User: How can a small protein grip a site that mixes exposed backbone, greasy side chains and scattered charges? The target is DNA adenine methylase from Bartonella: MKEESFTQTLFAWMGGKHYLRKKIIPILNSIEHETYVEPFLGSGVIFLNKKPAKYSVINDLNGEITNLFQCVQNHFDDLAKRLEWFVCSRQLFFDLAAIDPEELSKVEKAARFLFLQRCVMYGKKEYVSFSFGRKKPIAFNPEKLLSRMRRVRQKLL

The starting binder is a 67-residue minibinder: MSDEERERRQLERIERFLEDPDEDARRVLIWNGRDVDVVRKPRTDEPRIQYHGFASADALIEALLGS

Predicted complex (target, then binder):
Amino acid sequence: MKEESFTQTLFAWMGGKHYLRKKIIPILNSIEHETYVEPFLGSGVIFLNKKPAKYSVINDLNGEITNLFQCVQNHFDDLAKRLEWFVCSRQLFFDLAAIDPEELSKVEKAARFLFLQRCVMYGKKEYVSFSFGRKKPIAFNPEKLLSRMRRVRQKLL
Amino acid sequence: MSDEERERRQLERIERFLEDPDEDARRVLIWNGRDVDVVRKPRTDEPRIQYHGFASADALIEALLGS
């Protein structure tokens, strides 16, 4: 269990900068600035854990990432309510993976994205690569996730 | 050159940039996943958090700096 001073990310992301956070965050915090810009947000581990700037600009080519953060910021109660009833199951995983995300509202896309990311192994994008007996899938725990979402929301406000 | 020496030289460049007296310009810190950069832009009225979907750091920065 991570310490309360560290803001845990909501999902794992390939190519992540998690191992760099201990090196880079002190450097970023040592440079006086009013605006912080992060062009490749990913899971947001650096943004969420550096000293907050007065203004922040966060970017990712994958619109599902920025949509998730926007929904945590601006549609938290609706997103949290939808996630509260999810259980990690193969049927739900495949049903959600088969949906064209463009058919969904912003909050529905965020809930779907977050669920799929947390049910795959360490954030891999291989939705159909479950292998019985090889690795345990990441369990979806709504109470733990909602607690993390509240802490993330505080960094967005 | 070691990673630590590259980092130190990068910080030295940033420190010299920050010593340049332009008191009317906003300091903008950029972390692109590999390198740290600092630029200045005029102070403007903008939201606390902006979300964008540009495909590259250069495209994002160009849009932010008004070019």

Expert: It has to satisfy the backbone's hydrogen bonds while fitting the side chains around them. All structures and binding outcomes here are computed predictions, not measurements. In the starting model, the binder's first strand pairs with target Thr35 and Val37, and its third with target Ser56 and Ile58.

User: Taking the start as the baseline, what do the binder mutations Val36Lys and Gln50Glu do?

Expert: The mutant ranks far worse. In the second strand, Val36 rests on target Leu28, whereas lysine finds no stable partner. Glu50 keeps the third strand's backbone bonds. Either new charge could be responsible.

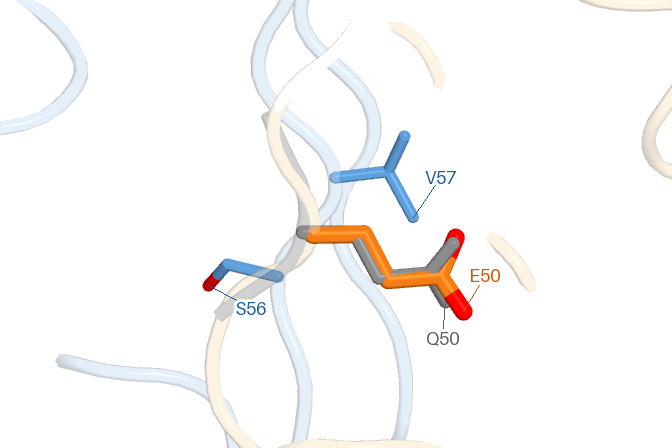
Gln50Glu beside target Ser56 and Val57, with the old side chain gray, the new one orange and target residues blue. Here and below, any dashes link polar atoms that lie close in one sampled model; some don't hold up in repeat predictions, and the text doesn't count them.

User: What about Leu29Lys with Ile49Val?

Expert: Computed binding goes down sharply. Leu29, in the first strand, nestles among target Leu28, Ile31, His33 and Tyr36. Lysine only grazes the site and loses the backbone bonds to target Thr35 and Val37, probably because a charge suits this greasy patch poorly. Val49 also loses target Phe47.

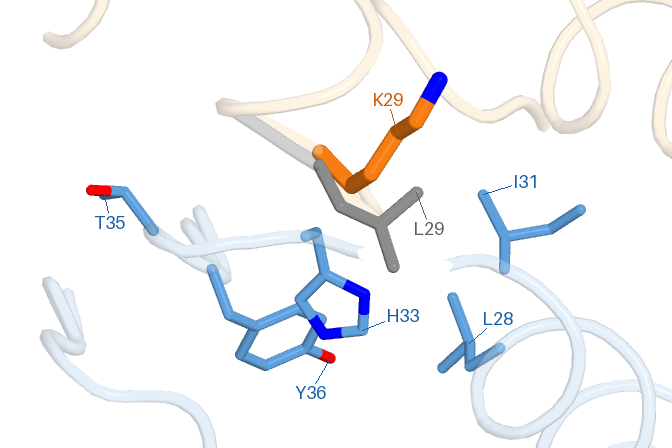
Leu29Lys with target Leu28, Ile31, His33, Thr35 and Tyr36.

User: And Val36Lys with Ser56Trp?

Expert: This scores far below the baseline, with no reliable binding arrangement. The original loop serine only brushes target Phe40. Lys36 is common to two poor mutants, which casts suspicion on it without isolating it.

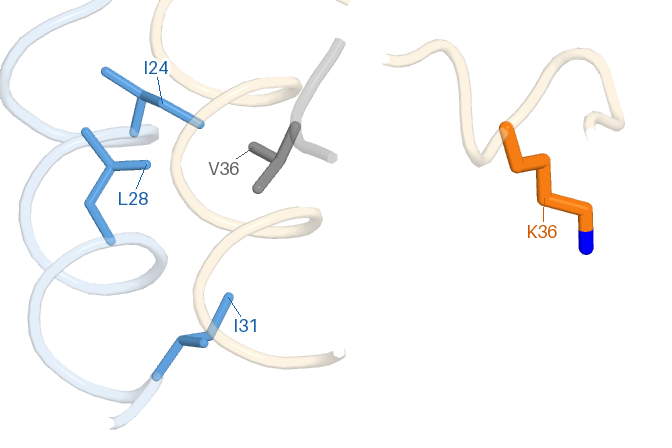
Val36Lys laid onto the baseline's pose, near target Ile24, Leu28 and Ile31.

User: How do Gln50Tyr and Tyr51Phe fare?

Expert: They are strongly disfavored by the calculation, which cannot place the binder with confidence. In the baseline, Gln50 lies against target Val57, and neighboring Tyr51 hydrogen-bonds to target Gln73. Phenylalanine cannot make that bond, but the added bulk at 50 may be the trouble instead.

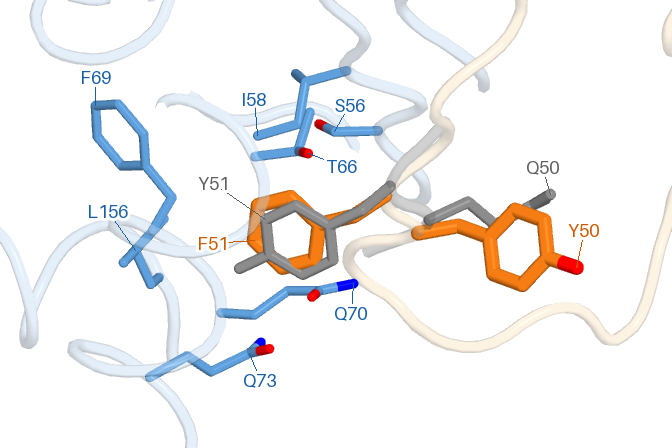
Tyr51Phe and Gln50Tyr with target Ser56, Ile58, Thr66, Phe69 and Gln73.

User: What happens with Arg48Gln and Phe54Lys?

Expert: The mutant comes out far behind in the prediction, and its placement is uncertain. In the baseline, these loop residues hydrogen-bond to the target, Arg48 to Ser56 and Leu157, and Phe54 through its backbone to Asn59. Those contacts don't reveal which mutation hurts.

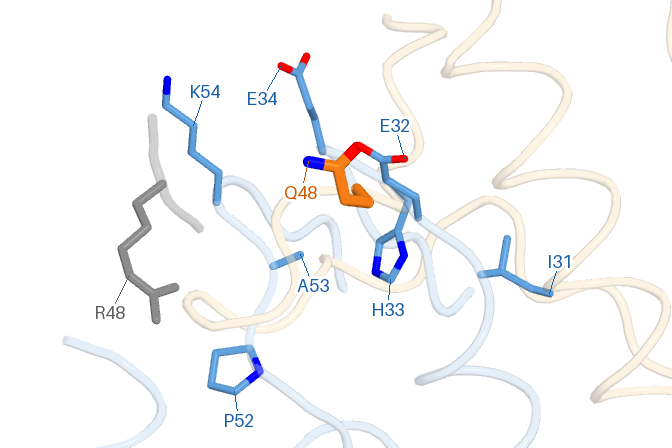
Arg48Gln laid onto the baseline's pose, with target Glu34, Ala53 and Lys54.

User: And Leu11Asn with Ile49Val?

Expert: They rank about level with the baseline, which stays. Leu11, in the first helix, has only a glancing contact with target Ile27 to lose. Val49 gives up target Phe47 but keeps Ile58 and Leu156. Valine seems tolerated, pointing to Leu29Lys as the earlier culprit.

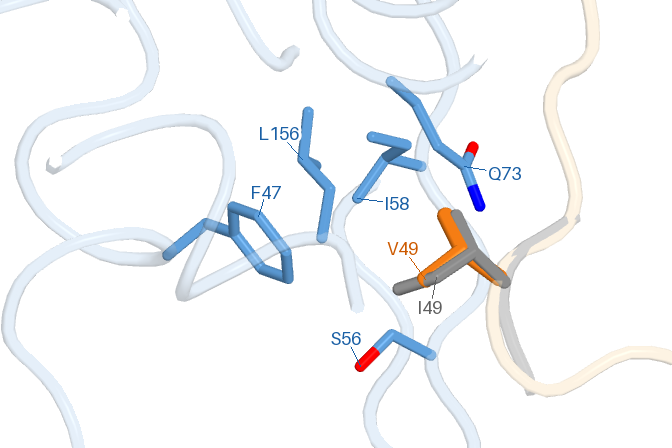
Ile49Val with target Phe47, Ile58 and Leu156.

User: What if Ile49Val accompanies Trp31Ile?

Expert: That ranks worse. The first strand's Trp31 spans target Ile24, Leu28, Tyr36, Glu38 and Ile46. Isoleucine keeps the backbone bond to target Val37 but misses Leu28. Since Val49 appears tolerated, the likely cost is a smaller side chain underfilling a broad pocket.

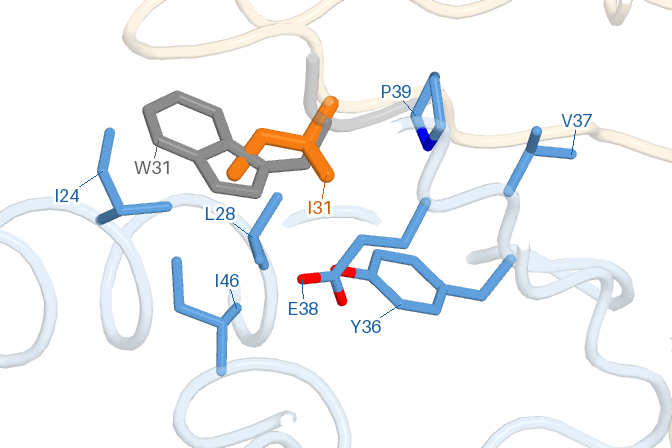
Trp31Ile with target Ile24, Leu28, Tyr36, Glu38 and Ile46.

User: What about Val28Phe and Ala57Leu?

Expert: Computed binding drops steeply. Phe28, in the first strand, adds target Val37 to its Thr35 contact. In the second helix, Leu57 keeps target Pro39 but loses Phe40, and binder Leu60 leaves target Val37. The extra bulk may push that helix away.

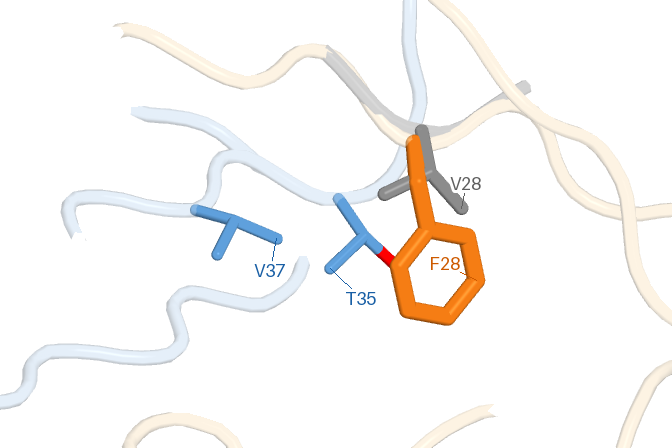
Val28Phe with target Thr35 and Val37.

User: How about Arg27His with Tyr51Ile?

Expert: This mutant scores above the baseline and replaces it. His27 loses the salt bridge to target Glu32 but preserves the first strand's pairing. Ile51 gives up the bond to target Gln73 while still meeting Ile58, Thr66, Phe69 and Gln70. Both residues thus shed a polar link, and the contacts don't readily explain the gain. Isoleucine's preference for strands may help.

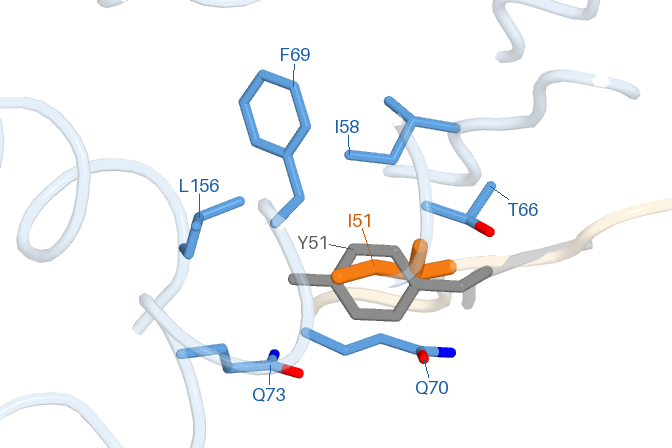
Tyr51Ile with target Ile58, Thr66, Phe69, Gln70 and Gln73.

User: On that baseline, what do Pro47Glu and Leu60Arg do?

Expert: The calculation heavily disfavors them and finds no dependable pose. Loop residue Pro47 hardly reaches target Tyr55, while the second helix's Leu60 sits against target Pro39 and Asn59. Burying arginine there could be costly, as could losing proline's rigidity.

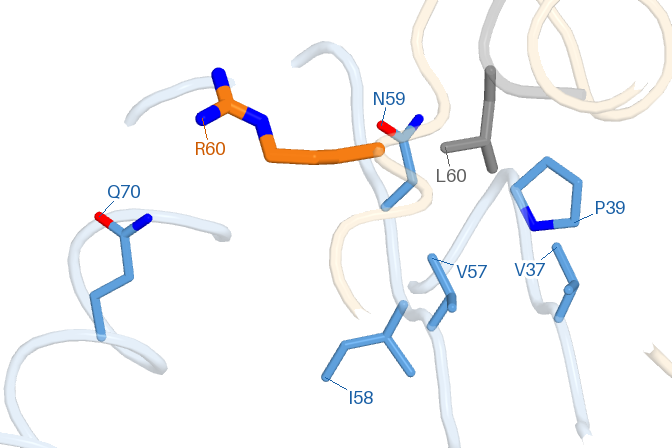
Leu60Arg laid onto the baseline's pose, near target Val37, Pro39, Val57 and Asn59.

User: And Glu7Arg with Asn32Asp?

Expert: The pair comes out ahead in the prediction and becomes the baseline. In the first helix, position 7 trades a salt bridge with target Lys23 for packing against Ile27, plausibly through arginine's long hydrocarbon stem. In the loop, Asp32 touches target Pro39 as well as Phe40. Neither can be credited alone.

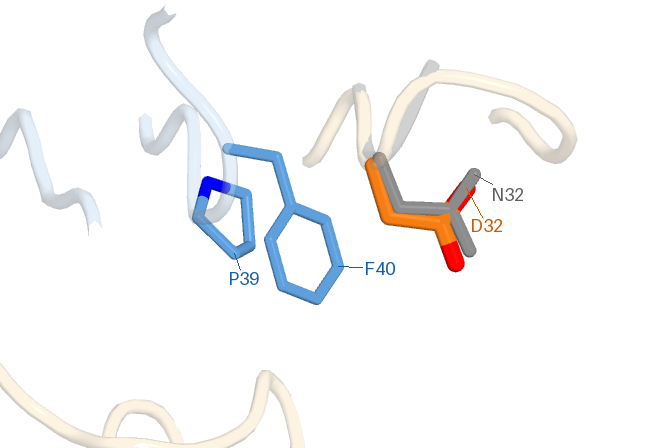
Asn32Asp with target Pro39 and Phe40.

User: What comes of Ile14Glu and Gly53Glu?

Expert: They rank much worse. Glu14 loses the nonpolar contact with target Ile31, and its helix also leaves target Ile27. Glu53 gains contacts with target Gly63 and Thr66, but these may not repay the lost packing, or the loop may need glycine's flexibility.

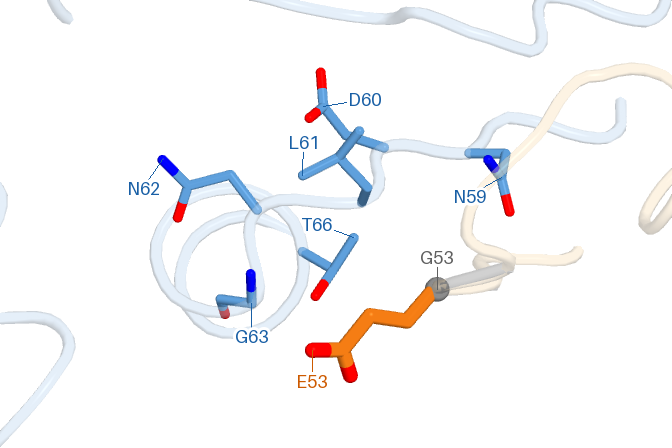
Gly53Glu with target Asn59, Gly63 and Thr66.

User: What about reverting with His27Arg, alongside Pro47Asn?

Expert: The result scores well below the baseline. Arg27 makes the same contacts as histidine, without regaining the salt bridge to target Glu32. Asn47, like proline, just skims target Tyr55, though binder Glu46 loses its contact there. The contacts explain little, but proline may hold this loop in shape.

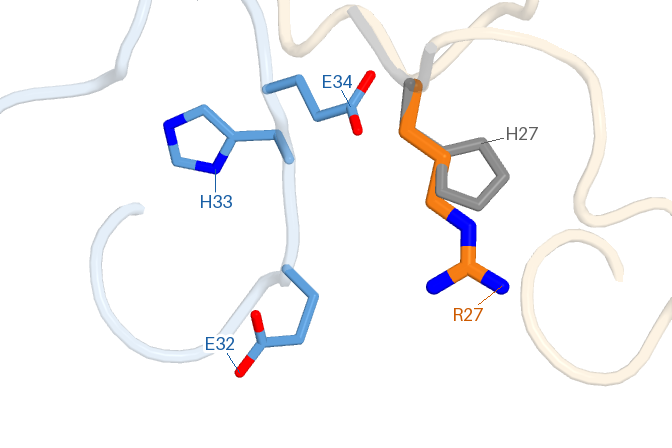
His27Arg with target Glu32, His33 and Glu34.

User: And Ile30Leu with Leu60Val?

Expert: Computed binding falls a long way. Leu30, in the first strand, still touches target Val37 and Pro39, while the shorter Val60 no longer reaches Val37. Both residues line the same patch, so its exact fit probably matters.

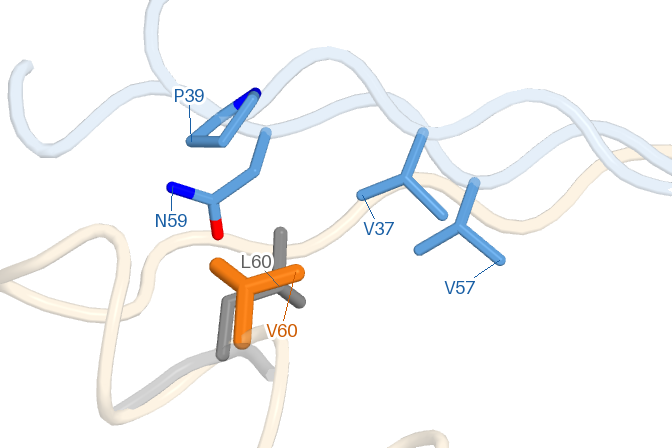
Leu60Val with target Val37, Pro39, Val57 and Asn59.

User: How do Arg7Leu and Arg48Leu compare?

Expert: The prediction is essentially a tie, so the baseline stands. Leu7 contacts target Ile24 as well as Ile27. Leu48 trades hydrogen bonds to the target's Lys54 and Leu157 backbone for packing on Tyr55, and stays paired with Ser56. Neither arginine looks essential, although opposing effects could cancel.

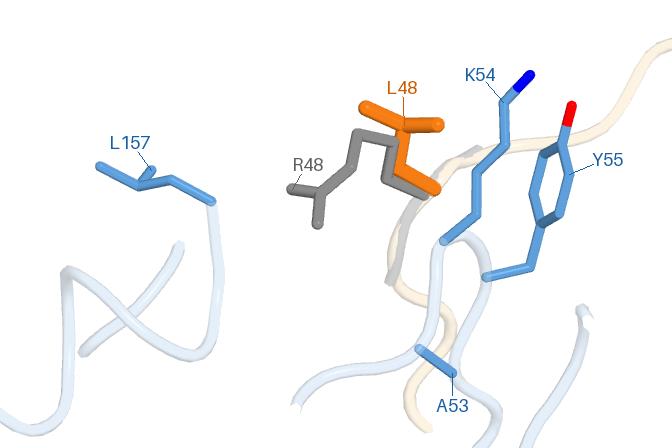
Arg48Leu with target Lys54, Tyr55 and Leu157.

User: What about Gln50Lys and Leu60Glu?

Expert: This mutant finishes far behind in the prediction. Lys50 retains glutamine's contacts, but Glu60 loses target Val37 and Pro39, and binder His52 loses its backbone bond to target Asp60. A carboxylate probably suits that nonpolar surface badly, though Lys50 may contribute.

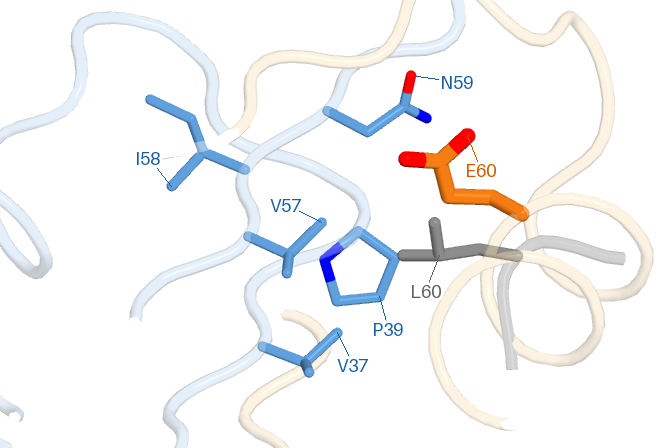
Leu60Glu with target Val37, Pro39, Val57 and Asn59.

User: Which design is best overall?

Expert: The one carrying Glu7Arg, Arg27His, Asn32Asp and Tyr51Ile ranks above the start and has a confidently predicted interface: MSDEERRRRQLERIERFLEDPDEDARHVLIWDGRDVDVVRKPRTDEPRIQIHGFASADALIEALLGS

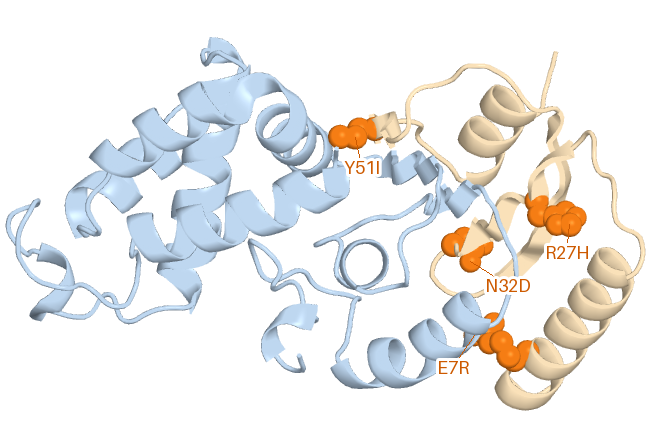
The final complex, with the target pale blue, the binder pale orange and the side chains changed from the start as orange spheres.

User: So what does this target want from a binder?

Expert: The predictions favor backbone pairing along both target strands, through binder residues 27 to 31 and 48 to 52, backed by closely fitted nonpolar side chains. They favor leucine at 29, a large aromatic at 31 and a hydrophobe such as isoleucine at 51, with Ile30 and Leu60 covering target Val37 and Pro39. His27 and Asp32 belong to the favored combination, while positions 7, 11, 48 and 49 allow some variation.

They disfavor mutants that put charges at 14, 29, 36 or 60, add bulk at 28 and 57, or replace Pro47 or Gln50. Because the mutations come in pairs, these warnings about individual positions remain inferences.